The binder, a nanobody, covered a surface of Aquimarina dihydroorotase where short strands presented a hydrophobic patch between an acidic loop and a cluster of basic side chains. All structures and outcomes here were computed rather than measured, so every effect on binding should be read as a prediction.

Target sequence: MKKILIFALLSFFIAKGHGNTSNAQDPIEVGDILVIGKPSAQQYQHIHFPKTNFIIKKGGIPNYKSLIGERVIVTEVAQDKEGNRKITLKREDGRKFFNSISRVKINLEKALENKEVVLVR

Starting binder sequence: QVQLVESGGGLVQPGGSLRLSCAASGFTLSNYVVGWYRQAPGKQRELVARFKKSGRILYADSVKGRFTISGDNAKNTVYLQMNSLKPEDTAVYYCNALRSGSGDDGDFPDYWGQGTQVTVSS

Computed backbone of the complex, before any changes:
Amino acid sequence: MKKILIFALLSFFIAKGHGNTSNAQDPIEVGDILVIGKPSAQQYQHIHFPKTNFIIKKGGIPNYKSLIGERVIVTEVAQDKEGNRKITLKREDGRKFFNSISRVKINLEKALENKEVVLVR
Amino acid sequence: QVQLVESGGGLVQPGGSLRLSCAASGFTLSNYVVGWYRQAPGKQRELVARFKKSGRILYADSVKGRFTISGDNAKNTVYLQMNSLKPEDTAVYYCNALRSGSGDDGDFPDYWGQGTQVTVSS
Repeated sequence: MKKILIFALLSFFIAKGHGNTSNAQDPIEVGDILVIGKPSAQQYQHIHFPKTNFIIKKGGIPNYKSLIGERVIVTEVAQDKEGNRKITLKREDGRKFFNSISRVKINLEKALENKEVVLVR
Repeated sequence: QVQLVESGGGLVQPGGSLRLSCAASGFTLSNYVVGWYRQAPGKQRELVARFKKSGRILYADSVKGRFTISGDNAKNTVYLQMNSLKPEDTAVYYCNALRSGSGDDGDFPDYWGQGTQVTVSS
């Protein structure tokens, strides 16, 4: 709010047909970026990666910790009947997780709380 | 055929400007999450600017205030206006269209362009 009133270039937003720049308080939505953090236990508890046998059957390598620090994009935001947000992620570079599947679901609130993902803002 | 085609790259002096275009054919670009990426030699591809579903825009910190992403739905095209260019902006610039949803990418619904070279001479 205050920054818009200060700029002499208000037309910057209107004249070019652009959307507004994101801010940190915005709800998580499709197009947001997260970073995969460390698993909160021996395995990820809140990111629903495929099981080891599925990955191997697809010819992949189940090296879950190799994803630490990797950027992912939110592709869907949904709520279950209990109000928990389930979001779908894909890798920013377009590669499959473990050469096996392109998208995974996470429990958003739990994954953030336990730092299995971190929001990039 | 379905494709994205970037254009508008070139050689420019530091402090100069360029406008990149990304035109889609075979699909409606406004139904996708669209962004610009760049890759310098020997470096990883990095995000430059991305539309989010709400129409809000995520910019990389390194380009905020200098670059502007915009779109023209009638032309099925997204643009990147690059001002105050620096040598570190030298890279191949790619546009990307990401399909929303939870379905697997078995048919490669994400689209990438071929890239357009931007060179900022010292």

Residues are numbered sequentially along each chain, not by an antibody scheme. At the start, the binder's CDR2 lay along target G19 to I33, pairing backbones with it and offering K52 and R56 to the acidic D26, E29 and D32. In CDR3, L98 rested on target I73, T75 and K90, while D105 and D110 formed salt bridges with target K90 and R103. Each round mutated the running best, initially this design.

In round 1, the S54→N + R56→L + I57→T + S100→T variant was predicted to bind less tightly than the running best. Position 54 lost its hydrogen bonds to target E29, position 56 its salt bridge to D26, and position 57 its backbone pairing with N20 and S22. Position 100 stayed marginal, and the binder shifted. The loss of polar CDR2 contacts was a likely cause, although no single mutation could be blamed.

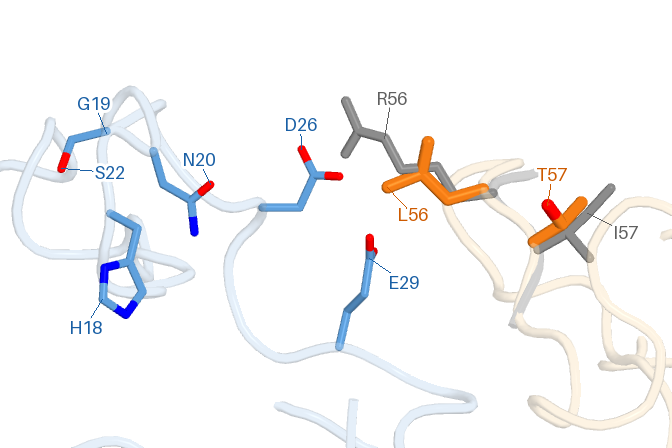
I57→T and R56→L, with old side chains in gray, new ones in orange, and target residues including N20, S22 and D26 in blue. Dashes in these pictures mark polar contacts in a single prediction; the description keeps to bonds found in a majority of the models.

In round 2, the R56→G variant's modelled grip on the target was looser than before. Arginine had lain against target D26 and paired with its charge, whereas glycine only grazed target A15. The binder moved, losing the hydrogen bonds from Y37 to target E92 and from K52 to target S22. The long basic side chain apparently helped hold CDR2 in place.

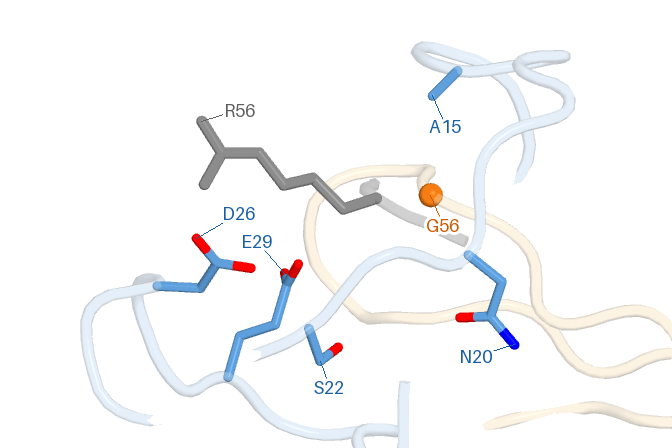
R56→G with target A15, S22, D26 and E29.

In round 3, there was reason to expect that D110→W weakened binding. Salt bridges to target K90 and R103 gave way to packing against I73 and E92. The binder shifted, and its K53 lost backbone hydrogen bonds to target E29 and V30. New contacts, including a salt bridge from R56 to target E29, seemingly did not repay these losses.

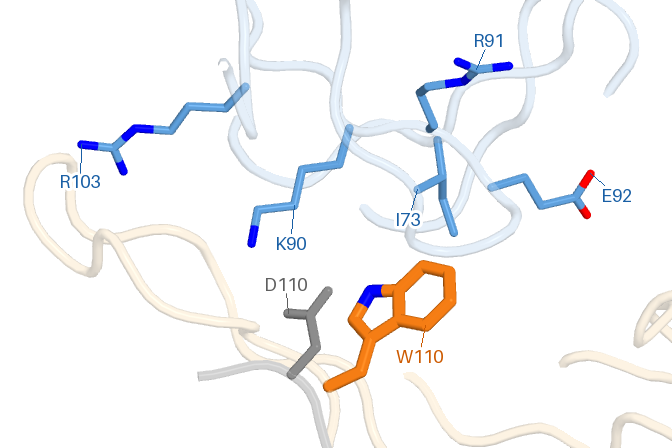
D110→W with target I73, K90, E92 and R103.

In round 4, the I57→T variant was predicted to bind about as tightly as the running best, and it was not kept. Threonine gave up packing on target G19 but retained backbone hydrogen bonds to N20 and, in part, S22. This position probably worked mainly through its main chain, which either β-branched residue could present.

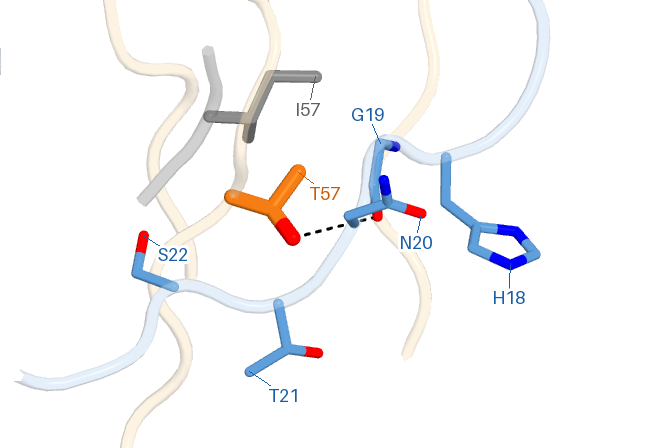
I57→T with target G19, N20 and S22.

In round 5, the L98→V variant's computed grip was tighter than before, and it became the running best. Leucine had touched target I73, T75 and K90, while the shorter valine kept only K90. Binder D110 also lost its salt bridge to target R103. These changes did not explain the gain.

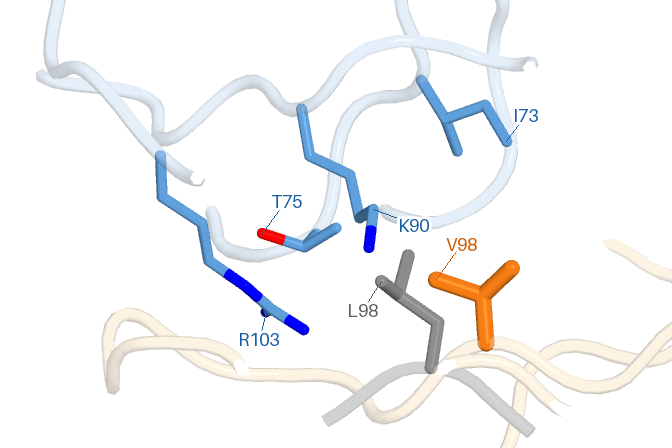
L98→V with target I73, T75 and K90.

In round 6, S30→G + R50→G + S54→R + G55→S was expected to make binding far weaker. The variant could not be placed reliably on the target, so its contacts were unknown. In the running best, R50 had engaged target G31, I73 and E92, and S54 had hydrogen-bonded to target E29, while S30 and G55 were peripheral. Removing one arginine and crowding another into a serine's place may have disrupted CDR2, but these effects were not separated.

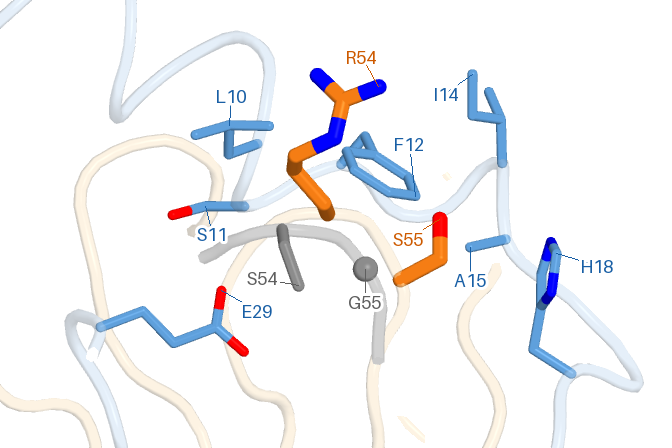
S54→R and G55→S with target residues including F12, H18 and E29.

In round 7, the F108→Y variant was predicted to bind about as well as the running best, which stayed in place. Neither ring made lasting contact with the target, so the added hydroxyl presumably had no partner there.

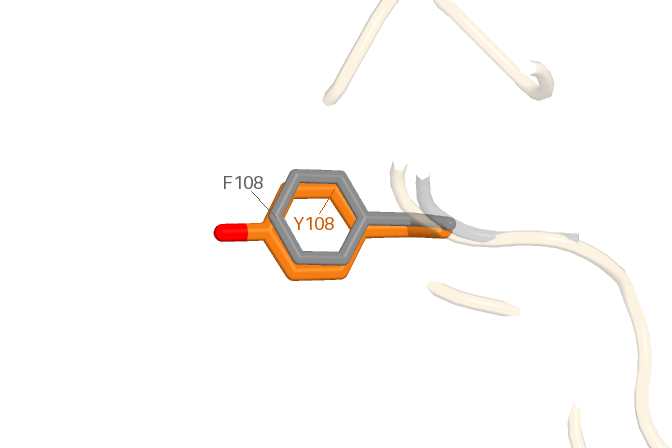
F108→Y, with no target residue near enough to be drawn.

In round 8, the K52→S variant's modelled hold was looser than before. Lysine had formed salt bridges with target E29 and D32 and a hydrogen bond with S22. Serine hydrogen-bonded to E29 but reached neither D32 nor S22, and as the binder shifted, R56 left target D26 for E29. A positive charge in this acidic site seemed worth its proximity to target R121.

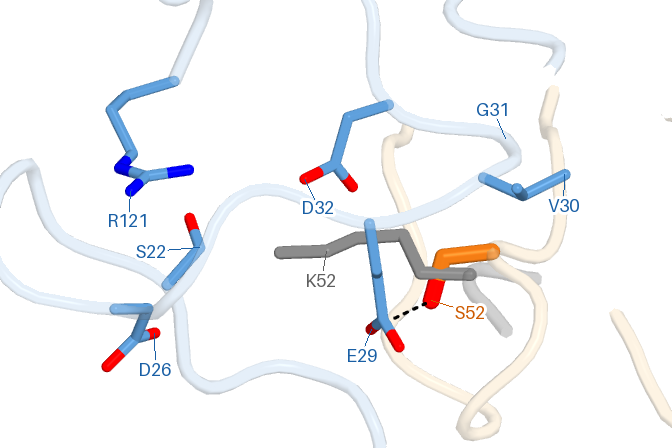
K52→S with target S22, E29, D32 and R121.

In round 9, R56→G, now on the V98 background, was expected to weaken binding. The salt bridge to target D26 disappeared, and glycine found no stable contact in its place. The binder moved, and I57 lost its backbone pairing with target S22. As in round 2, R56 appeared to support its neighbours' contacts as well as its own.

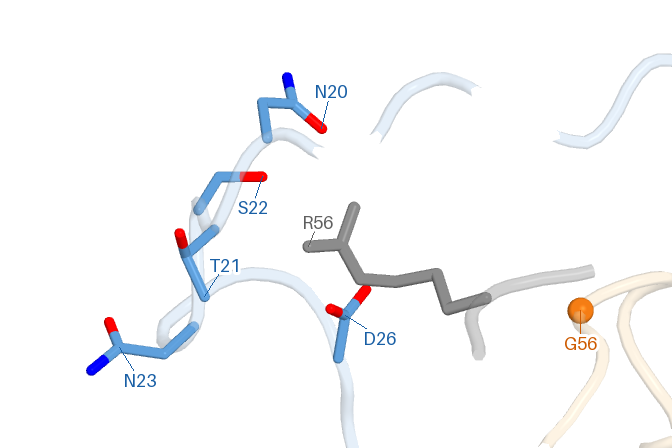
R56→G with target N20, S22 and D26.

In round 10, the D104→S variant was predicted to bind about as tightly as the running best, and it was set aside. Position 104 lost its hydrogen bonds to target S102, but binder D105 formed similar ones while releasing target K90. The neighbouring aspartate may thus have compensated.

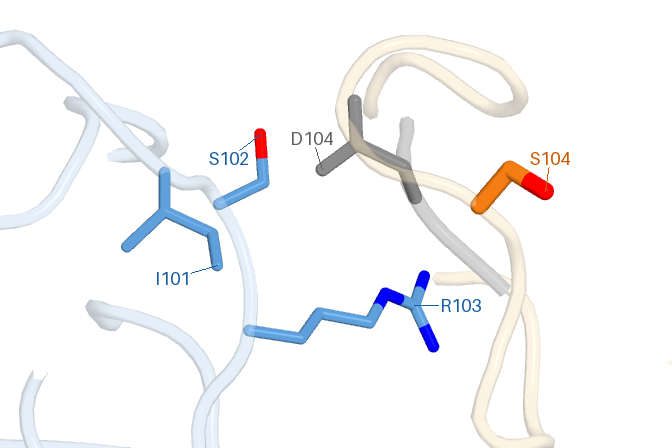
D104→S with target I101, S102 and R103.

In round 11, the L29→S variant's computed grip was tighter than before, and the mutation was carried forward. This CDR1 leucine had no persistent target contact, and serine merely brushed target L5. Elsewhere, V98 gained packing on target I73, while K52 lost its salt bridge to target E29. The benefit may have been indirect, as the contacts gave no clear reason for it.

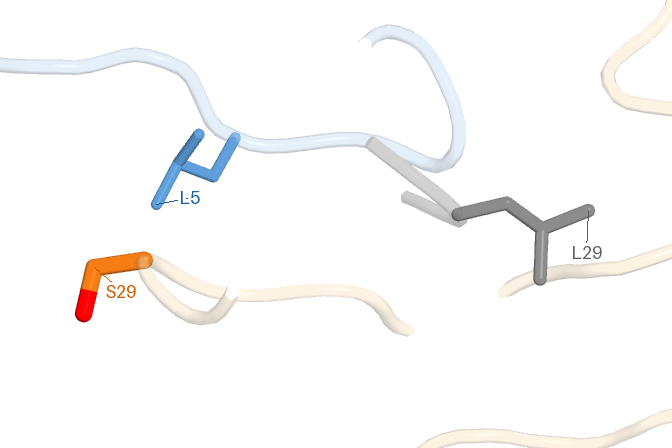
L29→S near target L5, with the old binder laid onto the new pose.

In round 12, there was reason to expect that G55→Y + L58→P + S102→D + G106→L made binding far weaker. No dependable bound arrangement emerged. Previously, L58 had rested on target I33 and R121, and binder S102 had hydrogen-bonded to target E76, while the glycines made little or no contact. Proline could have distorted the backbone, aspartate could have repelled E76, and replacing the glycines could have strained the loops, but none of these was tested alone.

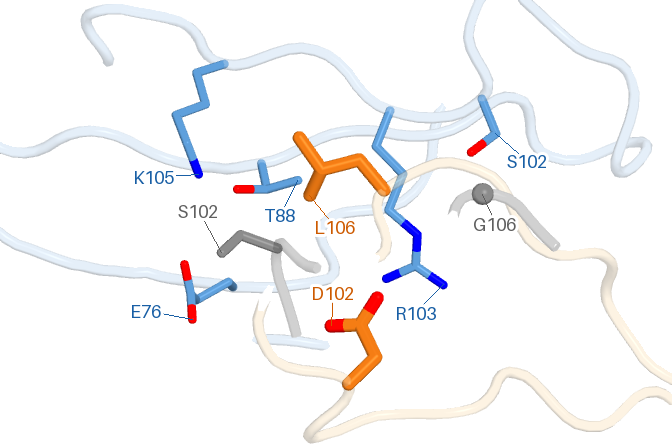
Binder S102→D and G106→L with target E76, T88 and R103, the variant laid onto the earlier design's pose.

In round 13, the G101→V variant was predicted to bind less tightly than the running best. The glycine backbone had hydrogen-bonded to target T75 and R103, whereas valine scarcely reached T75. Binder R99 also lost its backbone bond to R103, and V98 its packing on target K90. Despite gains elsewhere, a branched side chain probably kept this part of CDR3 from lying close to the target.

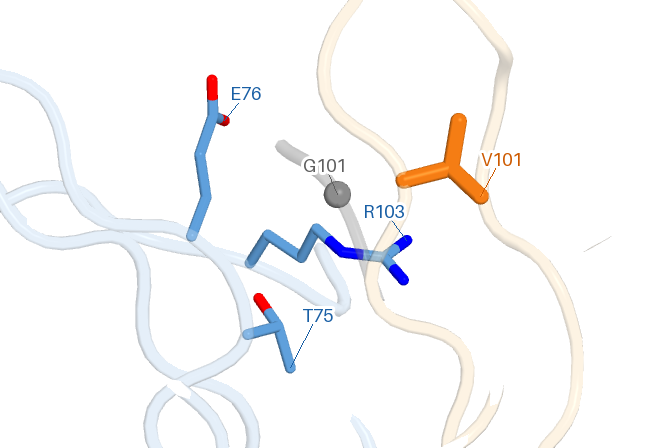
G101→V with target T75, E76 and R103.

In round 14, the V33→Y + V34→F + V98→F + F108→Y variant's modelled grip was tighter than before, and it became the running best. F98 spanned target V30, I73, T75 and K90, where valine had covered only I73 and K90. Y33 settled against target V30, which V33 had only skimmed. Position 34 lost its contact with target L10, and Y108 lay just within reach of target R103. The binder shifted, with D104 gaining a salt bridge to target K105, D107 gaining a hydrogen bond to target S102, and R50 losing its packing. Fuller aromatic coverage of the hydrophobic patch was a plausible explanation, although the credit belonged to the set.

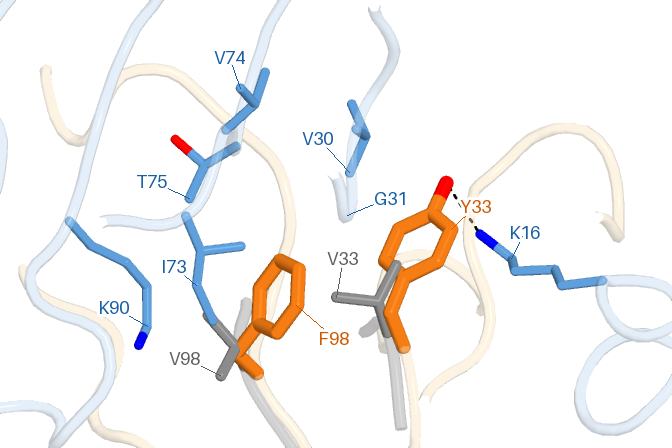
V98→F and V33→Y with target V30, I73, T75 and K90.

In round 15, R56→K was expected to make binding neither stronger nor weaker, and it was not adopted. Lysine preserved both the packing and the salt bridge with target D26. Set beside the glycine variants, this suggested that a long, positively charged side chain mattered more than arginine specifically.

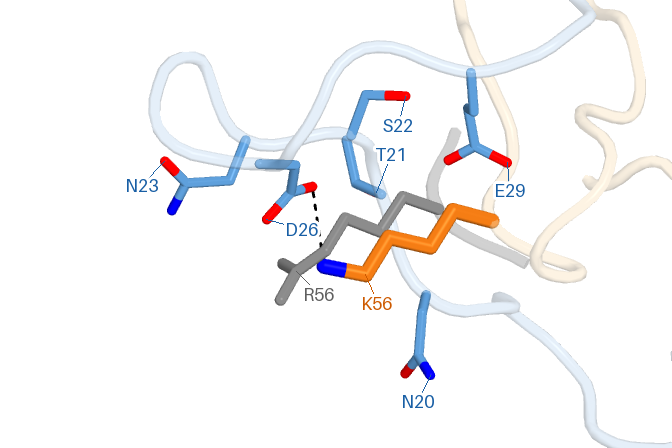
R56→K with target S22, D26 and E29.

In round 16, the G26→P + F27→E + D107→P + D110→R variant was predicted to bind far less tightly than the running best. Positions 26 and 27 made little or no contact before or after. P107 lost the hydrogen bond to target S102, and R110 exchanged the salt bridge with target K90 for one with E92, close to the like-charged target R71. The binder adopted a different pose. Charge reversal beside K90 may have contributed, though it was not isolated.

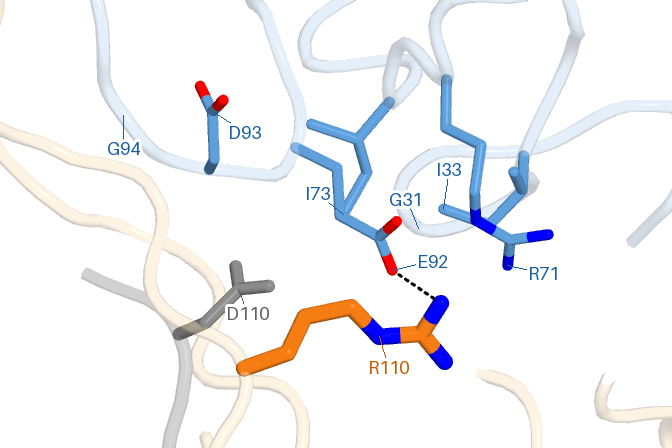
D110→R with target I33, R71, I73 and E92.

The best design overall came from round 14. It carried L29→S + V33→Y + V34→F + L98→F + F108→Y relative to the start and was predicted to bind far more tightly, with a confidently modelled interface.

Final binder sequence: QVQLVESGGGLVQPGGSLRLSCAASGFTSSNYYFGWYRQAPGKQRELVARFKKSGRILYADSVKGRFTISGDNAKNTVYLQMNSLKPEDTAVYYCNAFRSGSGDDGDYPDYWGQGTQVTVSS

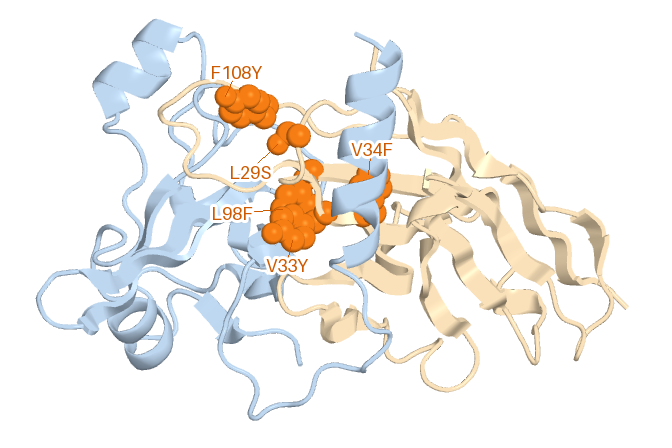
The final complex, with the target in pale blue, the binder in pale orange, and side chains that differ from the start as orange spheres.

Against the target's acidic D26, E29 and D32, the predictions favored lysine at binder position 52 and arginine or lysine at 56, alongside hydrogen bonds from S54 and the backbones of 53 and 57. Over target V30, I73 and T75, they favored the combination containing Y33 and F98, although size alone was no guide at 98, where valine also outperformed leucine. On the basic side, they favored glycine at binder 101, whose backbone met target T75 and R103, and aspartate at 110, facing target K90. Serine was preferred at binder 29 for unclear reasons, and 57, 104 and 108 tolerated modest changes. The predictions argued against removing the positive charge at 52 or 56, adding bulk at 101, or giving up the acid at 110, and they counselled caution with combined mutations that introduce prolines or add or remove glycines in the binding loops.